Antibody variants against Methanotorris Pcc1

The target is the transcription factor Pcc1 from Methanotorris, possibly one domain of the full protein.

Target sequence: MKVRFKMNIPSKEEICESLKVDNTSEGIIIKVNCKQNNMEVYIETHSIGSLKNALDDLFVNYSMGESIVKIARD

Starting antibody Fv: VH: EVQLVESGAEVKKPGASVKVSCKASGYNFDLDFMHWVRQAPGQRLEWMGWILVLINLAKYSQKFQDRVTITRDTSASTAYMELSSLRSEDTAIYYCARLAPFGFITVDDEDIDDYGYWGQGTLVTVSS VL: QSALTQPASVSGSPGQSITISCTGTSSNIGAYDDVSWFQQHPGKAPKLMLYDVSKRPSGVSSRFSGSKSGNTASLTISGLQAEDEADYYCSSRASINEVVFGGGTKLTVL

The two are predicted to dock like this:
């Protein structure tokens, strides 16, 4: 199974730079690139669960720094 | 067949809150966005926000961001929209909708199809 | 947020073609091809007629076509029928991950 996620999201440059990553390990790709006030996220995993875990980690940290996009509460 | 079934009509007083539910079936609810759009009588469609269901990540229209909360329950395949501090101008039909994605998840390079499905609409009336 | 501009009304006779315009800016229609068109009959939810400017979902008649030039998207309905009488809305992606709608156009078939 090959699961891919791609999304661009507004971000202050300092928030994006603190999240910036280019990691390929064990068939999992996590790339966060910063362009001005835009964060480009690309994640490729072998499972939906691994994608969820990677996204949860990324967007928890993003939400702490950005006020305009929120993780909704259950 | 994709279906979005919303909760029933509601009558509220100014200052109250309303929570509308949208139960999804016929597709993988977890892998997509759910949008909320409202339409006041005789008025245009107005986008309120979306939720990326998988990670419970929501984005709100600037107009509504201080009063709207969009959530979901994946075990029930249901999205929710709650609007607080209601005013008479909030009288409208509230829709959940699967709109074409602009950030997405693919599995084995399979594109998500079957966009453009809307719930039947929930009339919320705010009157004193 | 800016709204997309549509004519308030358009009319045509059975069998004719009509075009409904949807004008935005360089930050929505001019920037993205995420343009959709919705048909709404009285008392009903909107129905998707076109997405990605010109793509028809399954079950939508080939009489419906779409195009975009610059900041203006267009819906063309050929061979007008009485059932086409409805309100039509365009939508576009606006900025990163937001949606904006047009004001709607009432189509009358005379």
């Amino acid at each position: 199974m090959k699961v891919r996620f791609k999304m661009n999201i507004p971000s202050k440059e300092e928030i994006c730079e603190s999240l910036k990553v280019d990691n390929t390990s064990e068939g999992i790709i996590i790339k966060v690139n910063c362009k001005q006030n835009n964060m480009e996220v690309y994640i490729e995993t072998h499972s939906i669960g691994s994608l969820k875990n990677a996204l949860d980690d990324l967007f928890v940290n993003y939400s702490m720094g950005e006020s305009i996009v929120k993780i909704a509460r259950d | 067949e994709v279906q979005l079934v919303e909760s029933g009509a509601e009558v509220k007083k100014p200052g109250a809150s309303v929570k509308v539910s949208c139960k999804a079936s016929g597709y993988n609810f977890d892998l997509d966005f759910m949008h909320w759009v409202r339409q006041a009588p005789g008025q245009r469609l107005e986008w309120m926000g979306w939720i990326l269901v998988l990670i419970n990540l929501a984005k709100y229209s600037q107009k509504f961001q201080d009063r709207v909360t969009i959530t979901r329950d994946t075990s029930a395949s249901t999205a929710y929209m709650e609007l607080s501090s209601l005013r008479s101008e909030d009288t409208a039909i509230y829709y959940c909708a699967r709109l074409a994605p602009f950030g997405f998840i693919t599995v084995d390079d399979e594109d998500i199809d079957d966009y453009g499905y809307w719930g039947q609409g929930t009339l919320v009336t705010v009157s004193s | 947020q800016s709204a997309l501009t549509q004519p308030a009304s358009v009319s045509g006779s059975p069998g004719q073609s009509i075009t409904i315009s949807c004008t935005g800016t360089s930050s929505n229609i001019g920037a993205y091809d995420d343009v959709s068109w919705f048909q709404q009959h009285p008392g009903k939810a909107p129905k998707l007629m076109l997405y990605d400017v010109s793509k028809r979902p399954s079950g939508v008649s080939s009489r419906f076509s779409g195009s975009k030039s610059g900041n203006t998207a267009s819906l063309t309905i050929s061979g007008l029928q009485a059932e086409d009488e409805a309100d039509y809305y365009c939508s576009s992606r606006a900025s990163i991950n937001e949606v904006v709608f047009g004001g709607g156009t009432k189509l009358t078939v005379l």

The site combines the target's N-terminal strand with a neighboring helix. Heavy CDR-H3 hydrogen-bonds along the strand backbone at Lys2, Arg4 and Lys6. Heavy CDR-H2 covers the helix around Leu51, Leu55 and Phe59, and light CDR-L3 meets Asn8 through Pro10.

All structures and binding outcomes here are computed predictions, not assay results. Numbering is sequential along each chain, and each variant is compared with the parent sequence, the best design so far.

1. Predicted affinity for heavy T106I with light Y32F/D34E stays about the same. Heavy 106 keeps its backbone hydrogen bond to target Arg4, which needs no particular side chain, and neither light position makes steady contact before or after. Heavy Val107 gains target Val3, while light Ile96 loses target Asn8 through Pro10. The parent stays.

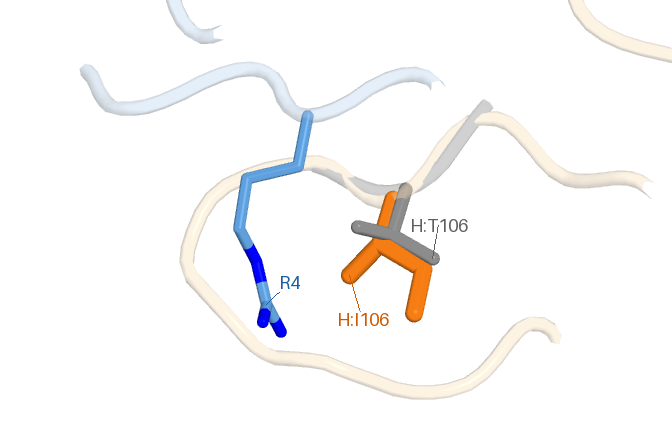
Heavy T106I beside target Arg4, with old side chains gray, new ones orange and target residues blue in the close-ups. Each close-up shows one of several predicted models, with close polar atoms joined by dashes; the discussion ignores those that don't recur across predictions.

2. My read on heavy L54E with light I96T/N97T: probably a large loss in predicted affinity. No reliable pose emerges. Heavy Leu54 normally rests on target Leu51 and Lys52, light Ile96 on the Pro10 region, and light Asn97 bonds to the target Asn8 backbone. Putting a charge against the hydrophobic helix face may be costly, though both patches change at once.

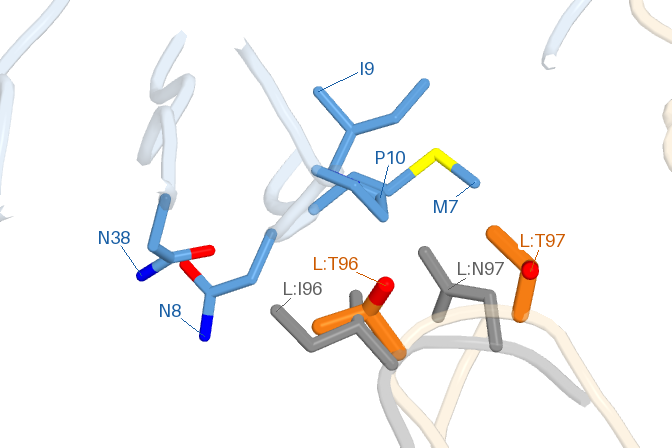
Light I96T/N97T laid onto the parent pose, near target Met7 through Pro10 and Asn38.

3. Heavy I55S/K59S/D109I is predicted to leave the binder about as able to bind. Heavy Ser55 still touches target Leu55 and Phe59. Heavy Ile109 gives up the salt bridge to target Arg4, and heavy Ile105 loses target Leu51. New contacts may compensate, including heavy Ser59 on target Val69 and heavy Leu57 on target Lys70. The parent stays.

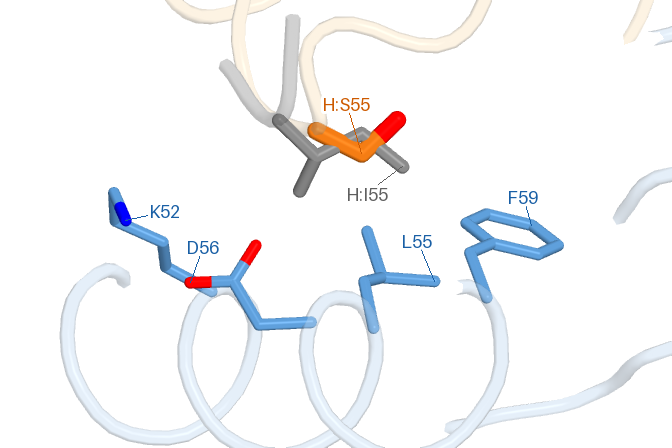
Heavy I55S beside target Lys52, Leu55, Asp56 and Phe59.

4. Following heavy I55L/L57I, the binder is expected to bind far less tightly. In the parent both residues lie against target Phe59, with heavy Ile55 also on target Leu55. The variant cannot be placed with confidence. The swap preserves hydrophobicity but moves the side-chain branches, so shape may matter here.

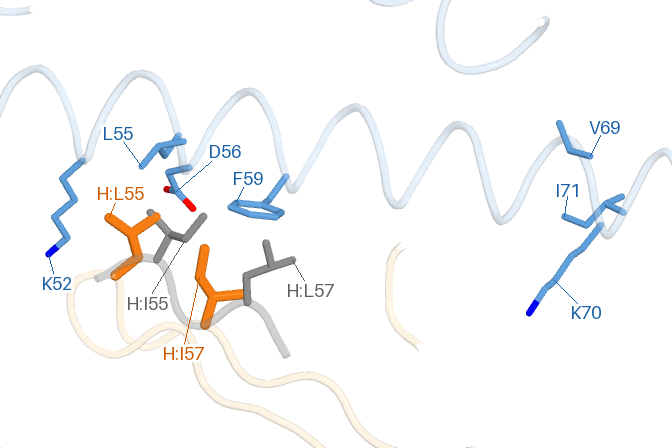
Heavy I55L/L57I with target Lys52, Leu55, Asp56, Phe59 and Val69 through Ile71.

5. With heavy I55L/A58V, modelled affinity decreases. Heavy Ala58 only grazes target Lys70 in the parent, and the variant's pose is uncertain. Leucine at heavy 55 is again a suspect. Since serine is tolerated there, an awkward fit seems likelier than a strict need for isoleucine.

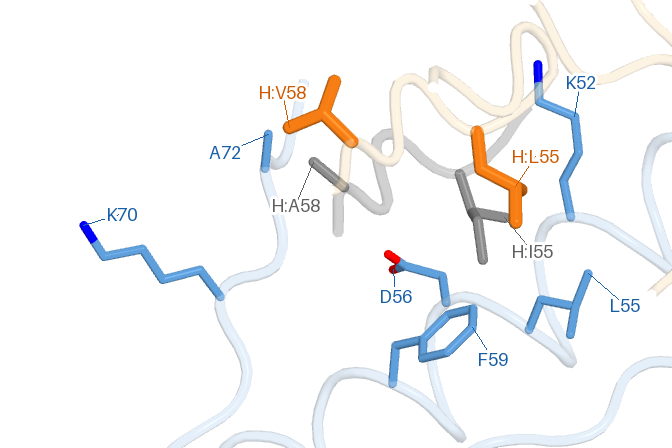
Heavy I55L/A58V with nearby target residues, including Leu55, Phe59 and Lys70.

6. Predicted affinity for heavy I105W/D108W goes down sharply, with no dependable pose. Heavy Ile105 normally sits against target Phe5 and Leu51, between strand and helix, while heavy Asp108 bonds to the target Lys2 backbone. The bulky indoles may prevent CDR-H3 from lying along the strand.

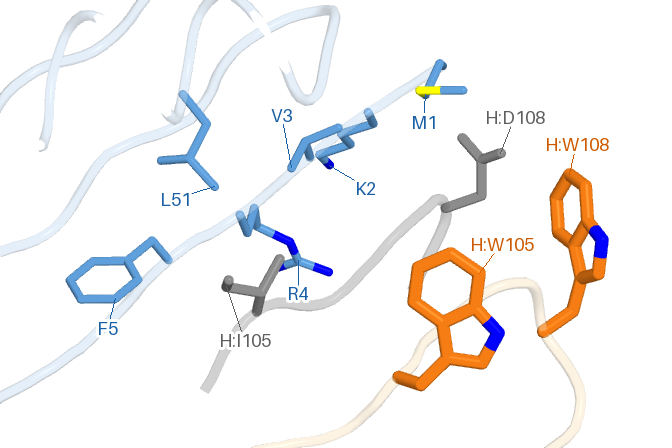
Heavy I105W/D108W laid onto the parent pose, beside target Met1 through Phe5 and Leu51.

7. My read on heavy L31F/I55L: probably a large drop in predicted affinity. The binding geometry becomes uncertain. Phenylalanine may crowd target Ile48, which heavy Leu31 contacts in the parent. Every variant carrying heavy I55L has also fared poorly, although that edit is never tested alone.

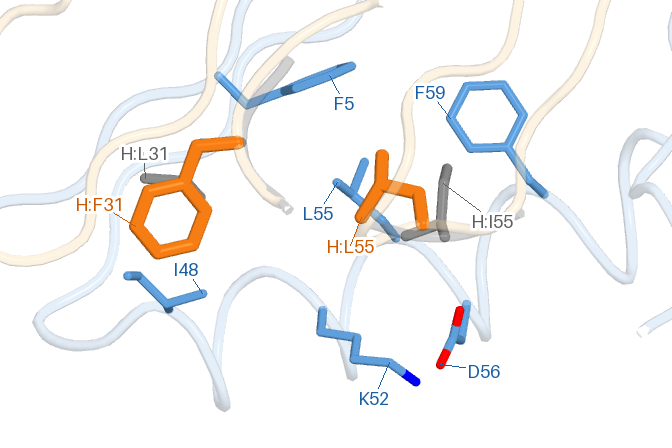
Heavy L31F/I55L laid onto the parent pose, with target residues including Ile48, Leu55 and Phe59.

8. Heavy L57R with light I96V is predicted to leave binding essentially unchanged. Heavy Arg57 still lies on target Phe59, plausibly using its long stem, while the smaller light Val96 retains only target Pro10. The pose shifts, with light Arg93 bonding to the target Asn8 backbone and heavy Leu52 leaving target Phe5. These changes may cancel, and the parent stays.

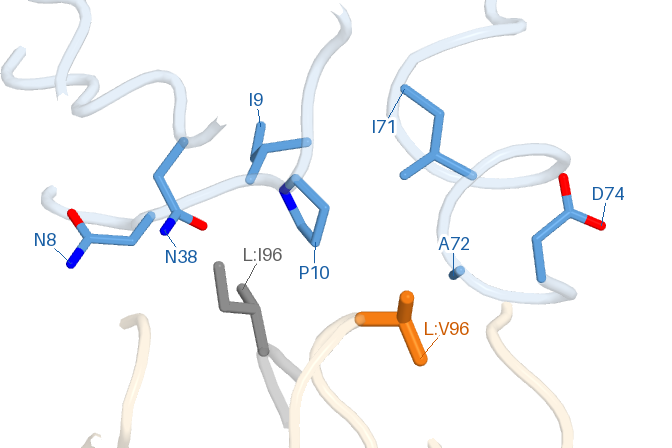
Light I96V with nearby target residues, including Asn8, Ile9, Pro10 and Asn38.

9. Following heavy W50R/I105V, the binder is expected to bind much more weakly, and no pose is trustworthy. Heavy Trp50 normally covers target Met7, a nonpolar surface poorly suited to a charge. Valine at heavy 105 also has less reach toward target Phe5 and Leu51. Either edit could be responsible.

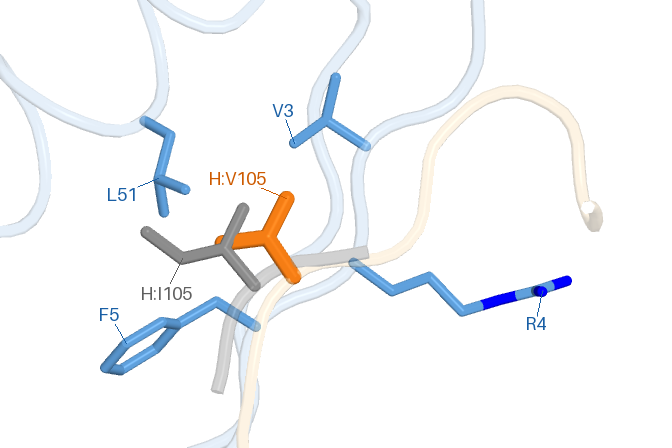
Heavy I105V beside target Val3, Arg4, Phe5 and Leu51.

10. With heavy N56H/I105R and light N97K, modelled affinity decreases. The binder adopts a different pose, in which heavy Arg105 leaves target Phe5 and Leu51 and merely brushes target Lys6 through Asn8. Light Lys97 loses the bond to target Asn8, and heavy His56 adds only a faint touch on target Lys52. Losing the hydrophobic anchor at heavy 105 may drive the rearrangement.

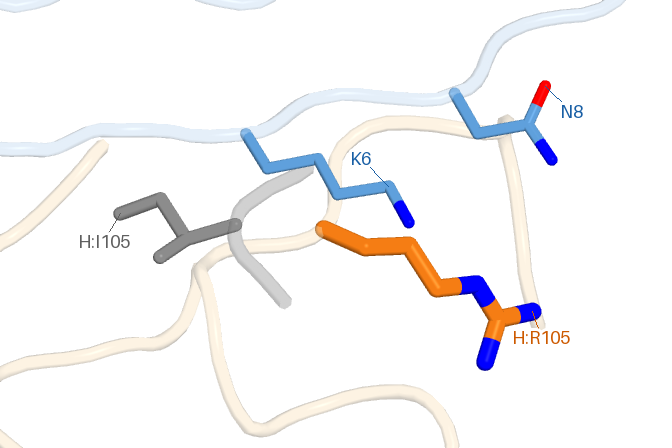
Heavy I105R near target Lys6 and Asn8, with the parent laid onto the new pose.

11. Predicted affinity for heavy I105V/D109E with light I96R goes down, and the pose is unresolved. Heavy Glu109 preserves the charge that pairs with target Arg4, but light Arg96 puts a charge where isoleucine meets target Ile9 and Pro10. Heavy Ile105 is shortened again, adding to the indirect evidence that its fit matters.

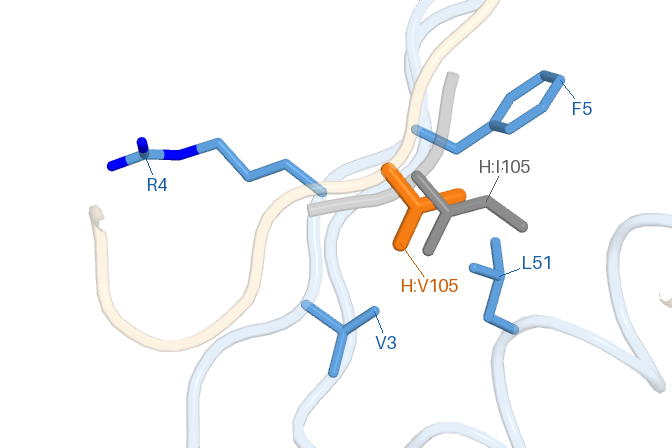
Heavy I105V with target Val3 through Phe5 and Leu51.

12. My read on heavy F102L/F104Y: probably a gain in predicted affinity. Heavy Tyr104 keeps the backbone bond to target Lys6 and now also rests against that residue. A tyrosine ring suits lysine's long stem, and its hydroxyl tolerates polar surroundings. Heavy Leu102 grazes target Met7, where phenylalanine makes no steady contact. Both edits enter the parent sequence.

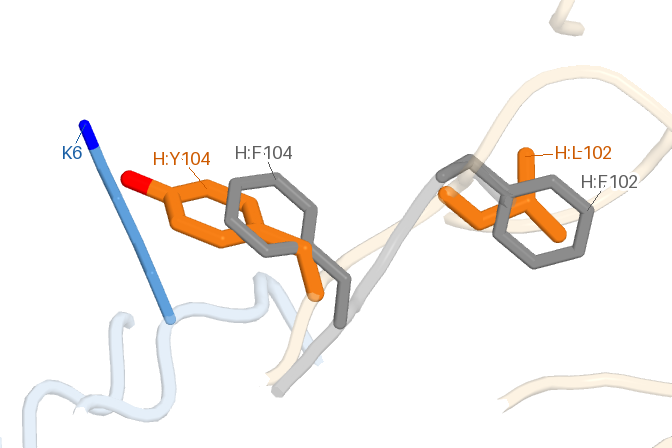
Heavy F102L/F104Y beside target Lys6.

13. Heavy D109K with light I96H/N97F is predicted to leave the binder better able to bind. Light Phe97 trades a hydrogen bond for packing against target Met7, Ile9, Phe59 and Tyr62, a hydrophobic patch well suited to an aromatic ring. Light His96 only skims target Pro10. As the pose shifts, heavy Lys109 bonds through its backbone to target Arg4, heavy Glu110 takes over the salt bridge, and light Arg93 bonds to the target Asn8 backbone. All three edits carry forward.

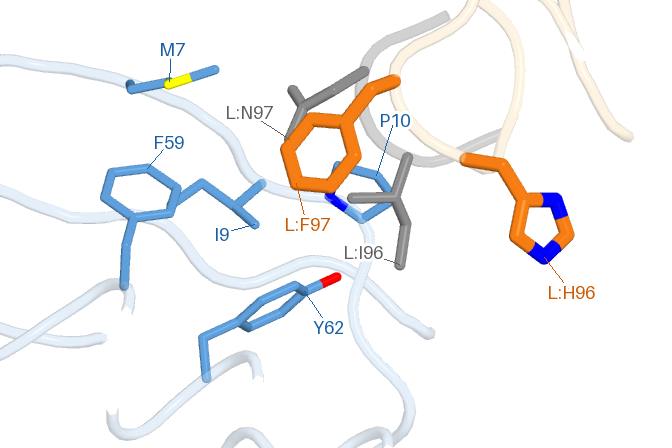
Light I96H/N97F near target Met7, Ile9, Pro10, Phe59 and Tyr62, with the parent laid onto the new pose.

14. Following heavy V107Q with light D34E, the binder is expected to bind more tightly. Light Glu34 hydrogen-bonds to and rests against target Asn8, which the shorter aspartate does not steadily reach. The same edit makes no such contact in variant 1, so it may depend on the shifted pose. Heavy Gln107 gives up valine's packing on target Met1, Val3 and Ile48 for glancing contacts, which do not explain a gain. Both edits join the parent sequence.

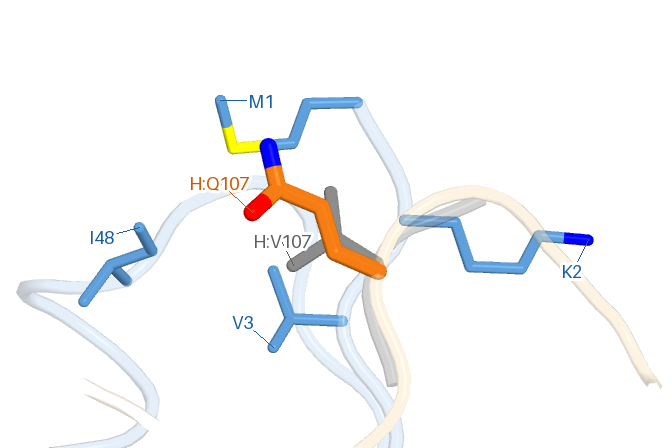
Heavy V107Q beside target Met1, Lys2, Val3 and Ile48.

15. With heavy L57K/T106I and light Y32F, modelled affinity decreases. Heavy Lys57 loses the contact with target Phe59 that both leucine and arginine make. Heavy Ile106 adds packing on target Arg4, and light Phe32 adds target Asn38 to its Pro10 contact. Uncovering target Phe59 may outweigh those additions. The parent stays.

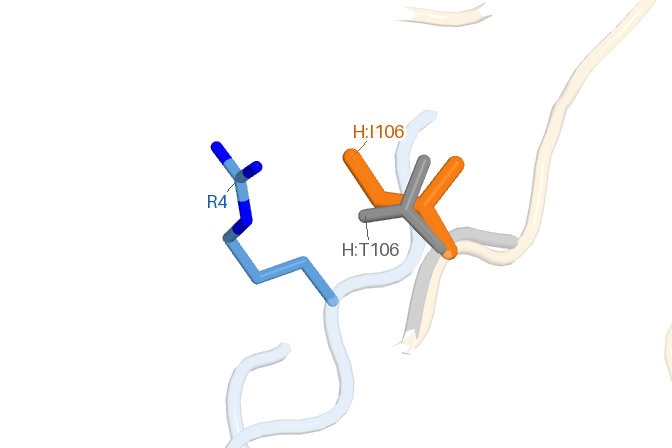
Heavy T106I beside target Arg4.

16. Predicted affinity for light Y32F/F97G goes down. Without a side chain, light Gly97 abandons target Met7, Ile9, Phe59 and Tyr62 and just brushes target Pro10. The pose shifts, and light Phe32 moves from target Pro10 to Asn38. The vacated hydrophobic patch is the likeliest cause, although light Y32F may contribute.

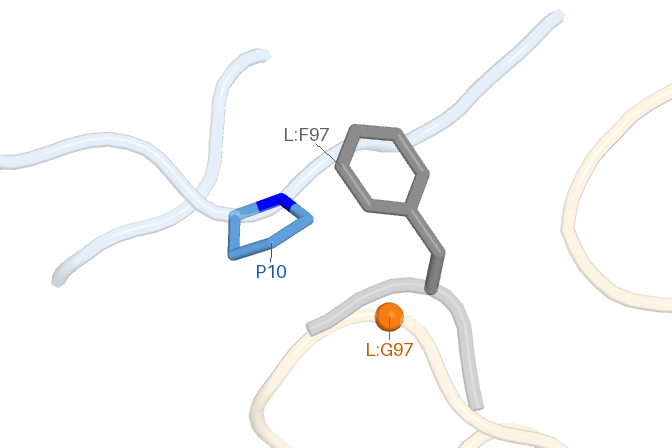
Light F97G near target Pro10, with the parent laid onto the new pose.

17. My read on heavy G103M/Y104A: probably a loss in predicted affinity. Heavy Ala104 retains the backbone bond to target Lys6 but loses the ring's packing. Heavy Met103 gains firmer contact with target Met7, while light Arg93 leaves target Pro10. Both the missing ring and the loss of glycine's flexibility could be costly.

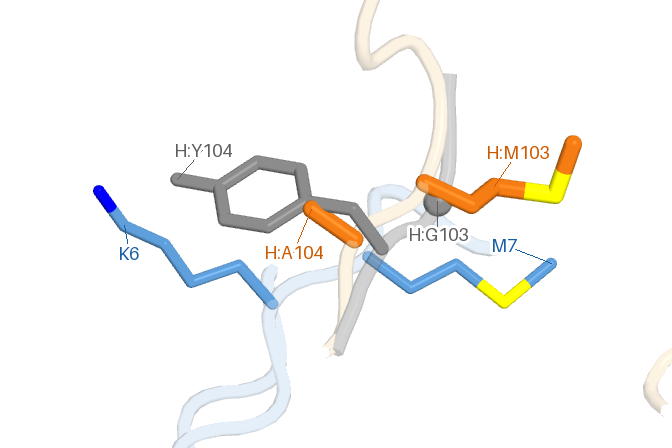
Heavy G103M/Y104A beside target Lys6 and Met7.

18. Heavy Y104W/Q107V is predicted to leave the binder less able to bind. Heavy Trp104 keeps the interactions with target Lys6 and adds target Arg4, while heavy Val107 regains target Met1, Val3 and Ile48. These richer contacts do not explain the decline. Either tyrosine or glutamine may offer something that packing alone misses.

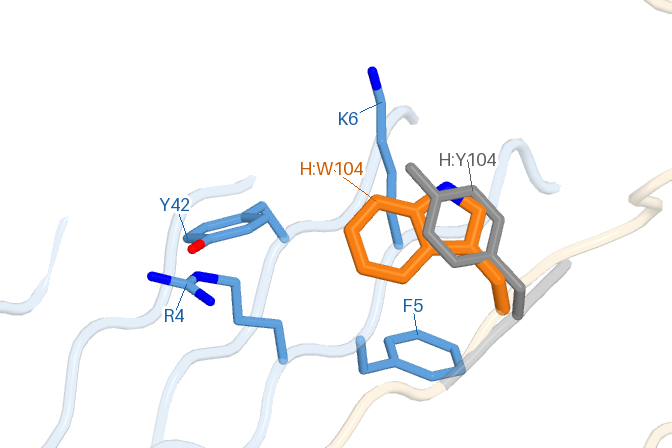
Heavy Y104W beside target Arg4, Phe5, Lys6 and Tyr42.

The best design is variant 14, carrying heavy F102L/F104Y/V107Q/D109K and light D34E/I96H/N97F. Its predicted binding is far better than the start's, and its interface is modelled with confidence.

Final sequence: VH: EVQLVESGAEVKKPGASVKVSCKASGYNFDLDFMHWVRQAPGQRLEWMGWILVLINLAKYSQKFQDRVTITRDTSASTAYMELSSLRSEDTAIYYCARLAPLGYITQDKEDIDDYGYWGQGTLVTVSS VL: QSALTQPASVSGSPGQSITISCTGTSSNIGAYDEVSWFQQHPGKAPKLMLYDVSKRPSGVSSRFSGSKSGNTASLTISGLQAEDEADYYCSSRASHFEVVFGGGTKLTVL

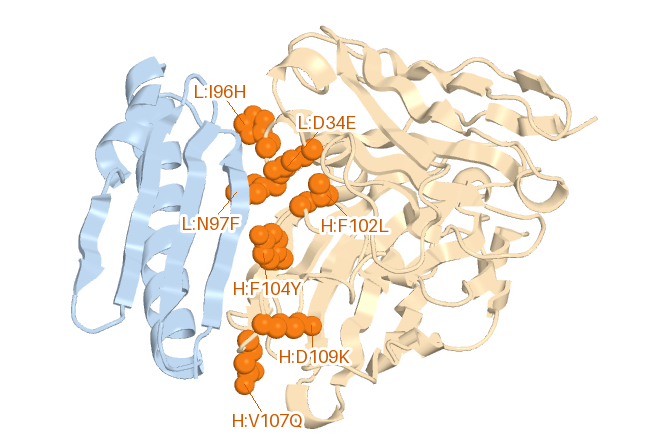
The final complex, with the target pale blue, the binder pale orange and side chains that differ from the start as orange spheres.

The predictions favor a binder that pairs with the target's strand while covering the hydrophobic surface beside it. Heavy 104, 106 and 108 supply backbone bonds to target Lys6, Arg4 and Lys2. The preferred side chains are tyrosine at heavy 104 against target Lys6, isoleucine at heavy 105 against target Phe5 and Leu51, and phenylalanine at light 97 among target Met7, Ile9, Phe59 and Tyr62.

Heavy Leu31, Leu54, Ile55 and Leu57 provide aliphatic cover for the helix, and heavy Phe33 and Trp50 place aromatic rings on target Met7. The favored polar partners are light Glu34 for target Asn8 and heavy Glu110 for target Arg4.

Because edits come in groups, these individual preferences remain inferences. The predictions argue against replacing heavy Ile105, putting leucine at heavy 55, stripping the ring from light 97 or heavy 104, and charging heavy 50 or 54. Extra bulk and extra contacts do not reliably improve predicted binding.